The target was a bacterial type I restriction enzyme R protein N-terminal domain-containing protein.

Target sequence: MTLSTEDQVRDYAKEILGFDEIEENINQGTGQITTFNQLGFKEYSDKPDGWYLPKNMNDVAIILETKSEERDISKQIFIDELIKNIDIISSKYKKTIGILYNGKEIAIYKNKELIRVANKLQHMQ

Starting nanobody sequence: QVQLVESGGGLVQAGGSLRLSCAASGFTFFMLVDAWFRRAPGKEREFVAYINVLLGTTEYTDSVKGRFTISRDHAKNTVSLQMNSLRPEDTAVYYCAKGPSLIDDENLYWGQGTRVTVSA

In silico complex, binder last:
Amino acid sequence: MTLSTEDQVRDYAKEILGFDEIEENINQGTGQITTFNQLGFKEYSDKPDGWYLPKNMNDVAIILETKSEERDISKQIFIDELIKNIDIISSKYKKTIGILYNGKEIAIYKNKELIRVANKLQHMQ
Amino acid sequence: QVQLVESGGGLVQAGGSLRLSCAASGFTFFMLVDAWFRRAPGKEREFVAYINVLLGTTEYTDSVKGRFTISRDHAKNTVSLQMNSLRPEDTAVYYCAKGPSLIDDENLYWGQGTRVTVSA
């Protein structure tokens, strides 16, 4: 699968992570235009690329931000965008995972702490 | 409901091979890693191998490098562990695990385990 564009990266992540599955107890999906307000976080017009929001607020909630392959996901502007999305869902969920992914590199945050960075050229750190 | 079921364990002589499989069923949600752990008699559970599902990268504990291979079949939602050149010290209950990260064990889902016994 070619993972050059943001759409391609988001579609791949959706397929692999199962975000396209319909599940009664979990609000999950991917998209370009879904706002946090539509996801139940009033007054936030921000738009996550992917979400995994269990009905049980004690379960882990997940936010995905995707970028096209050429974007450097270590740039603070992209990190700040993910952290803001984590802050929004933290109003309801105590356990959160944030993912910033561009098809060749990944950064994983537990709540707001960076816990993993990996890329195709080396093993996870 | 997510369910993980290991298979492929058994009794094998030293130098032999076994292939373990882990089938995931039920709703699939975020699981960035697939992993194998093992617990030898009288010891703590230890990491064996993992694979990152988005990147395809793998990692192995030192004692199994070159002998064990983790692989994943996305279409079947299965992860496998090919174990070659088995040694008596590989005797353990082997557990499949899935979750967002290996750093936080409390977020992993676990199978019930499959027993591997390697005789001298």

All structures and effects on binding described here were a computational model's estimates, and none was measured.

Round 1 combined Y50E+L54K in the nanobody's CDR2 (residues are numbered sequentially along each chain). Tyr50 had no steady contact, whereas Leu54 packed against target Tyr12, Ala13, Ile16, Leu17 and Tyr101 and made a backbone hydrogen bond to Tyr12. Relative to the parent sequence, the best design so far, the pair was predicted to strongly disfavor complex formation and was dropped. No reliable pose emerged. A charge in that largely hydrophobic site was a likely cause, although Glu50 may have contributed.

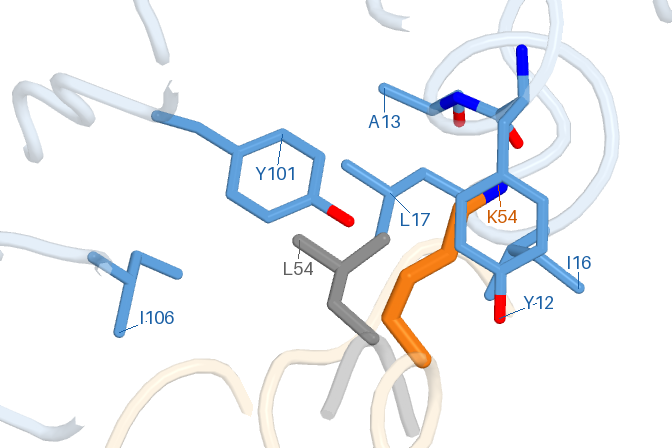
L54K laid onto the parent's pose, with the old side chain in gray, the new one in orange, and target residues including Tyr12, Ile16 and Leu17 in blue. The close-ups each come from a single predicted structure, whose polar contacts are dashed; a bond that most other predictions lack is treated as absent in the text.

Round 2 tested F27H+L55Y. Phe27 in CDR1 had no consistent partner, while Leu55 in CDR2 lay against target Lys104, Ile106, Ala118, Asn119 and Lys120. The resulting binder was expected to grip far less firmly than the parent sequence and was discarded. It could not be placed with confidence. Tyrosine may have been too bulky for the site, but the two mutations were not separated.

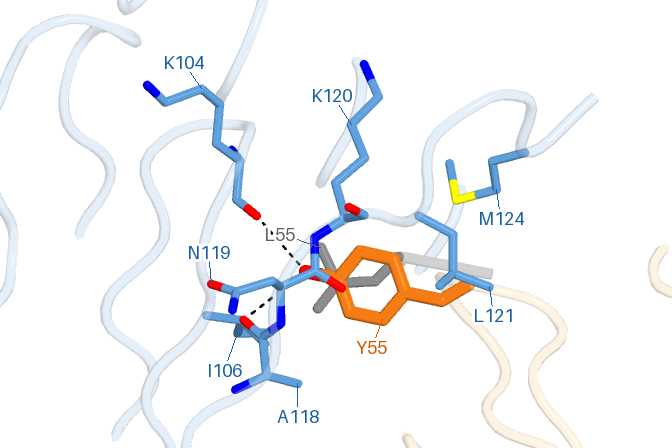
L55Y with target Lys104, Ile106, Ala118, Asn119 and Lys120.

In round 3, Y50W enlarged a side chain that had no steady hold on the target. The mutation was classified as neutral for predicted affinity and was not kept. Trp50 reached target Arg116, a contact that apparently added little.

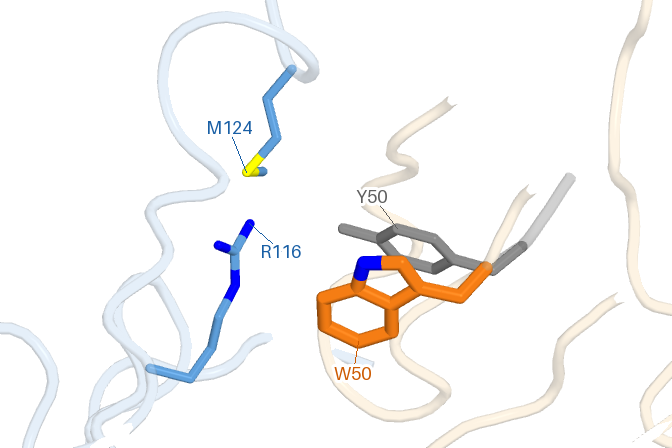
Y50W with target Arg116 and Met124.

Round 4 introduced L55F alone, replacing the leucine that touched target Ile106, Ala118 and their neighbors. In the model it strongly disfavored complex formation, so Leu55 stayed. No convincing pose was found. Because phenylalanine is also hydrophobic, the size and flat shape of its ring were the likelier problem.

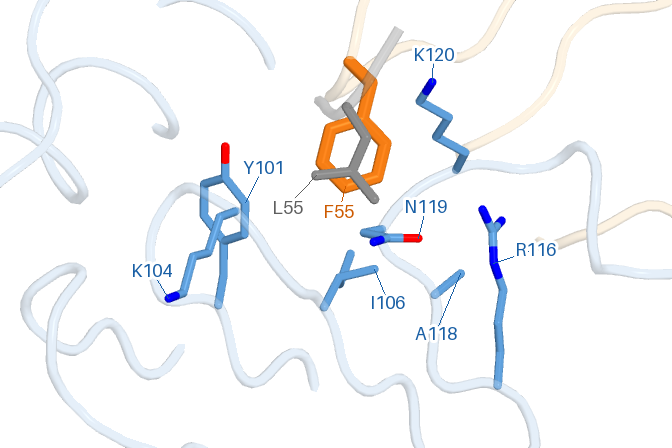
L55F with target residues including Lys104, Ile106 and Ala118.

Round 5 made the conservative mutation L54I against the target helix bearing Tyr12, Ala13, Ile16 and Leu17. This binder was predicted to hold less firmly than the parent sequence and was set aside. Its placement was uncertain. Isoleucine matches leucine in size but branches closer to the backbone, which suggested that the site was sensitive to shape.

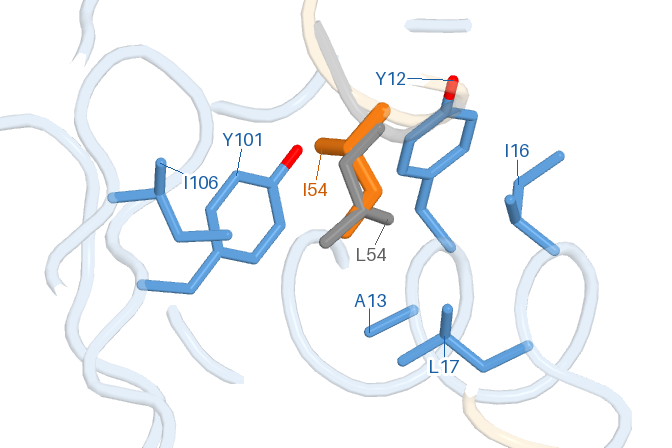
L54I laid onto the parent's pose, with target Tyr12, Ala13, Ile16 and Leu17.

Round 6 replaced the same helix-facing leucine through L54D. The computed result was a large loss of affinity, and the mutation was rejected. Again there was no dependable pose. Aspartate is short, charged and costly to remove from water, so it probably suited this nonpolar surface poorly.

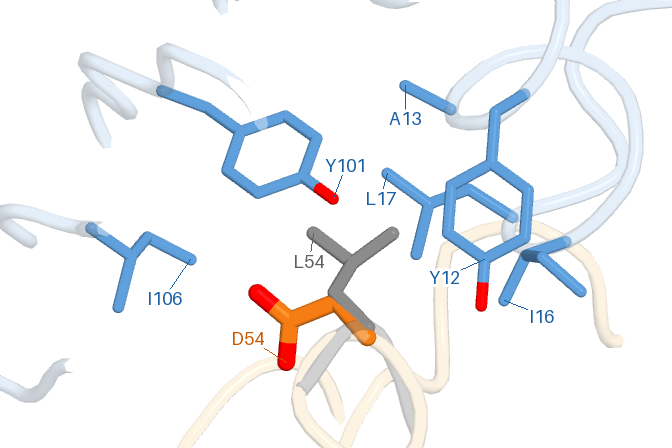
L54D laid onto the parent's pose, with target Tyr12, Ile16, Leu17 and Tyr101.

Round 7 moved to CDR1 with L32Y, where Leu32 rested on Ile108 in a target strand. The prediction was that it disfavored complex formation, and the parent sequence stood. The variant had no well-defined binding mode. A larger ring with a polar tip may have fitted poorly where two aliphatic side chains had met.

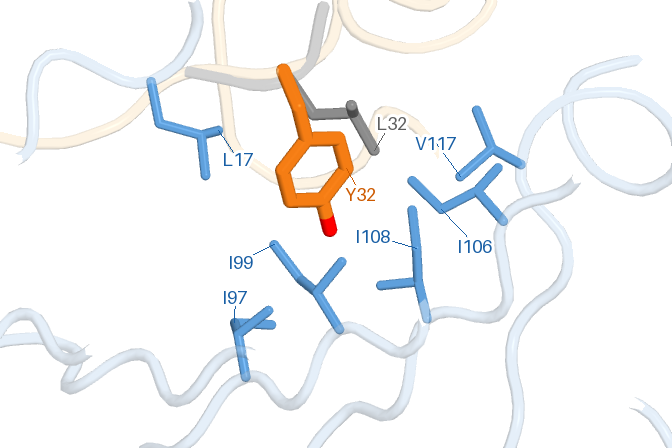
L32Y with target residues including Ile97, Ile99, Ile106 and Ile108.

Round 8 tested T28A in CDR1, where Thr28 only grazed target Gly18, Glu21 and Gln28. The modelled grip was about as firm as before, and the mutation was not retained. Ala28 made a backbone hydrogen bond to target Tyr52, and binder Leu54 gained contact with target Ile106. Threonine's side chain seemed dispensable, but the new contacts brought no evident benefit.

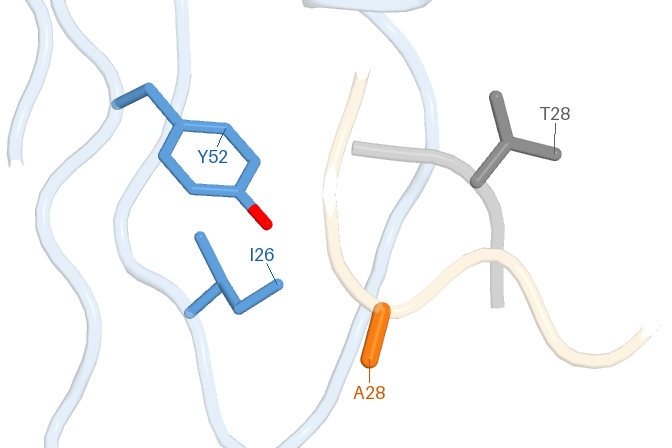
T28A with target Ile26 and Tyr52, the parent laid onto the variant's pose.

In round 9, V53M lengthened a CDR2 residue that leaned on target Ile16. It was classed as affinity-neutral in the prediction, and Val53 remained. Methionine still touched Ile16, while binder Leu54 gained a backbone hydrogen bond to target Tyr101. Either hydrophobic side chain apparently served at position 53.

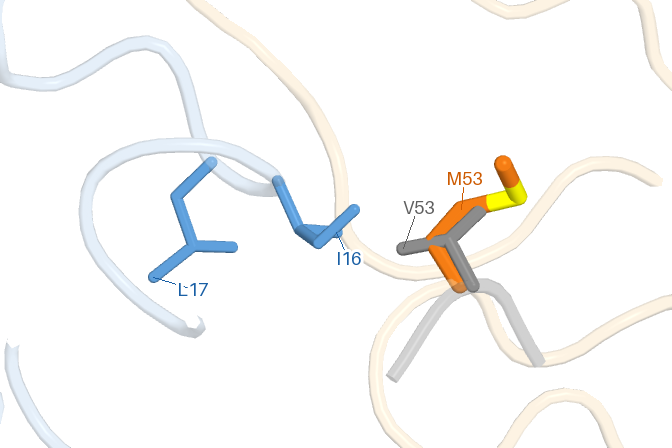
V53M with target Ile16 and Leu17.

Round 10 combined F27I+S101Y. Phe27 lacked a steady contact, and Ser101 in CDR3 brushed target Ile115. The pair left predicted complex formation essentially unaffected and was not carried forward. Ile27 lightly touched target Tyr52. The binder's new Tyr101 packed against target Ile97, Ile108, Lys110 and Ile115 and hydrogen-bonded to Lys110, while framework His74 formed a hydrogen bond to the backbone of target Glu15. These added contacts did not explain the unchanged outcome.

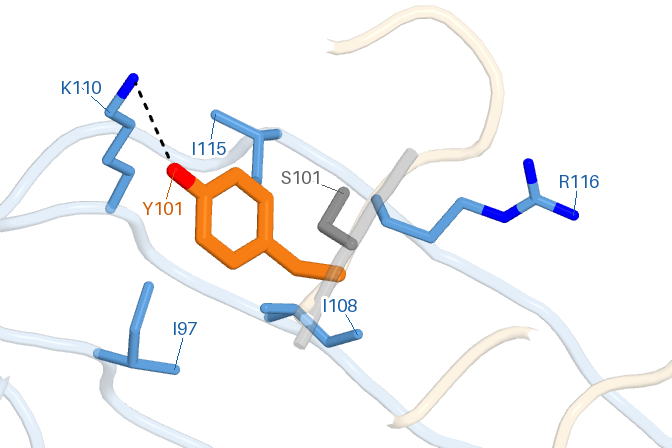
S101Y with target Ile97, Ile108, Lys110 and Ile115.

Round 11 introduced L32P at the leucine contacting target Ile108. The binder was expected to grip less firmly than the parent sequence, so Leu32 was kept. No trustworthy pose resulted. Proline has less reach and restricts the backbone, and like tyrosine it may have failed to reproduce leucine's fit.

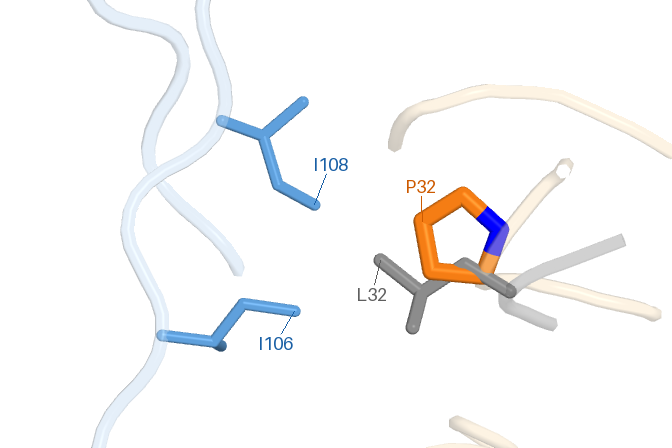
L32P with target Ile106 and Ile108.

Round 12 paired T28N+N52D. Thr28 had only glancing contacts with target Gly18, Glu21 and Gln28, and Asn52 in CDR2 had no persistent ones. The pair was predicted to be affinity-enhancing, and this variant became the parent sequence. Asn28 skimmed target Tyr52, and Asp52 formed a salt bridge with target Arg116. Binder Leu54 also gained target Ile106, while Leu55 lost target Lys120. The charge pairing was a plausible source of the gain, although neither mutation was tested alone.

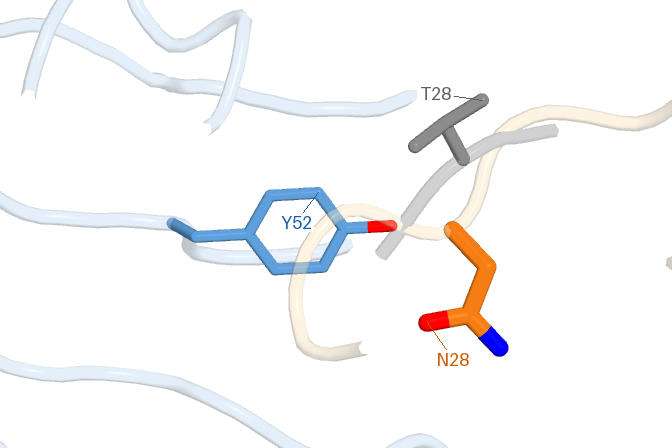
T28N with target Tyr52, the previous parent laid onto the variant's pose.

Round 13 tested P100L in CDR3, where Pro100 sat against Ile97 in a target strand. Relative to the new parent sequence, modelled complex formation seemed unaffected, and the mutation was not adopted. Leu100 touched the same Ile97, and binder Leu55 regained target Lys120. One nonpolar contact had apparently been exchanged for a similar one.

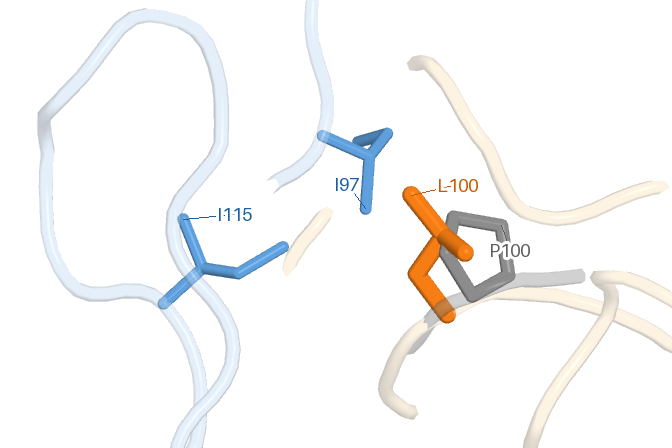
P100L with target Ile97 and Ile115.

In round 14, L55G removed the side chain lying against target Lys104, Glu105, Ile106, Ala118 and Asn119. The computed grip was far weaker, and the variant was discarded. It had no reliable placement. Glycine probably left the site empty and loosened the loop, so too little bulk seemed as damaging as an aromatic ring.

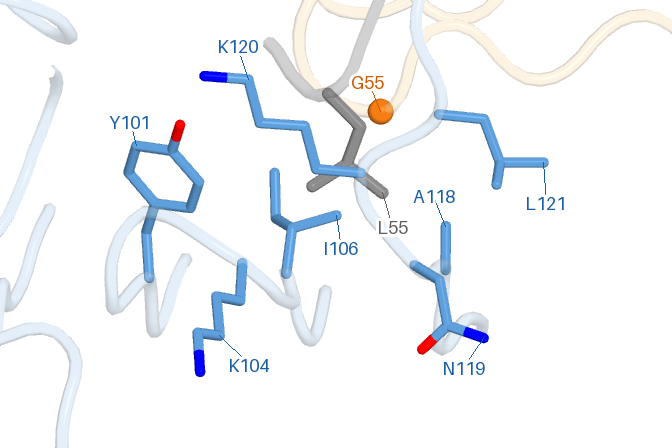
L55G with target Lys104, Ile106, Ala118 and Asn119.

Round 15 made M31S in CDR1, where Met31 had no stable contact with the target. The mutation enhanced predicted affinity and entered the parent sequence. Ser31 only just reached target Leu17, but its neighbor Phe30 gained packing against target Leu17 and Phe19. The benefit may therefore have been indirect, with a smaller residue letting the adjacent ring settle.

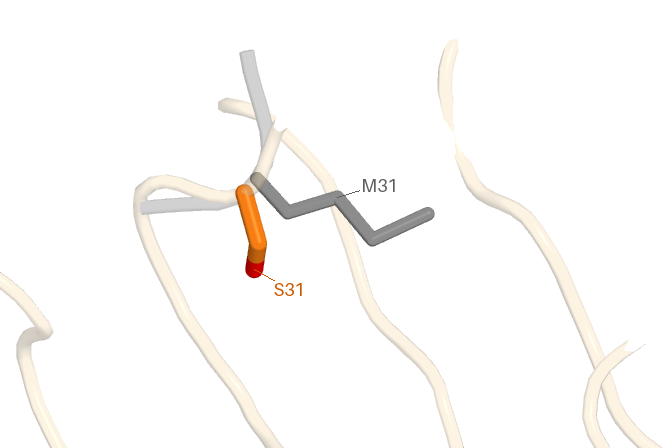
M31S, with no target residue close enough to be drawn.

Round 16 introduced L55W, where the leucine now contacted target Lys104 through Ile106 and Ala118 through Lys120. It was predicted to strongly disfavor complex formation and was rejected. The model found no clear pose, consistent with a site unable to accommodate aromatic side chains.

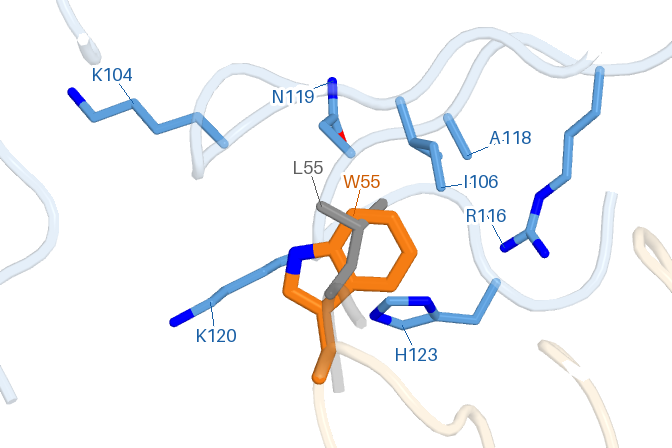
L55W with target residues including Lys104, Ile106, Ala118 and Lys120.

Round 17 combined N28T+L55G, restoring threonine where Asn28 now touched target Glu23 and removing the leucine from its site around target Ile106 and Ala118. This binder was expected to hold far less firmly, and the parent sequence was unchanged. Its pose was unresolved. Since L55G alone had been similarly harmful, loss of the leucine was probably sufficient to explain the result.

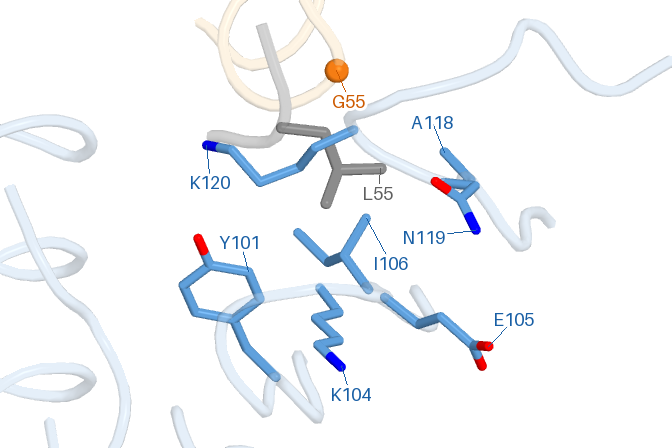
L55G with target Lys104, Glu105, Ile106, Ala118 and Lys120.

Round 18 returned to P100L, now alongside Ser31, with Pro100 still resting on target Ile97. This time the mutation was classified as affinity-enhancing in the model and was kept. Leu100 contacted both target Ile97 and Ile115, plausibly covering more hydrophobic surface. The parents in rounds 13 and 18 differed only by M31S, which may have shifted the binder enough to allow this reach, although variation between predictions could not be excluded.

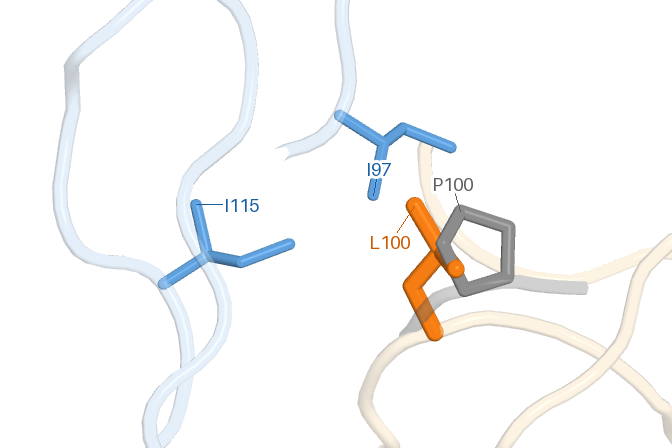
P100L beside target Ile97 and Ile115.

The best design overall carried T28N+M31S+N52D+P100L. It was predicted to bind far better than the starting nanobody, with moderate confidence in the modelled interface.

Final sequence: QVQLVESGGGLVQAGGSLRLSCAASGFNFFSLVDAWFRRAPGKEREFVAYIDVLLGTTEYTDSVKGRFTISRDHAKNTVSLQMNSLRPEDTAVYYCAKGLSLIDDENLYWGQGTRVTVSA

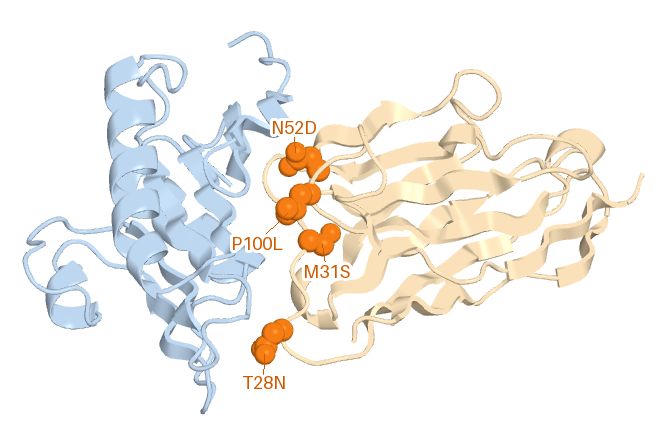
The whole final complex, with the target in pale blue, the binder in pale orange, and side chains that differ from the start as orange spheres.

Taken together, the predictions favored a closely fitted hydrophobic interface built on binder leucines. Leu54 lay against the target helix from Tyr12 to Leu17, with backbone hydrogen bonds to target Tyr12 and Tyr101. Leu55 occupied the site around target Ile106 and Ala118, and Leu32 met target Ile99 and Ile108. Binder Phe30, which was never varied, covered target Leu17, Ile62 and Ile99. Around this core, the model preferred a small serine at binder position 31 and, with that serine present, leucine at 100. It also favored Asn28 and Asp52 as a pair, which in the final complex made a hydrogen bond to target Tyr52 and a salt bridge to target Arg116, respectively.

The predictions argued against charge or branching near the backbone at binder position 54, aromatic residues or glycine at 55, and tyrosine or proline at 32. Larger side chains at 50, 53 and 101 (the last tested only with F27I) were tolerated without benefit, so added contacts alone were a poor guide to predicted binding.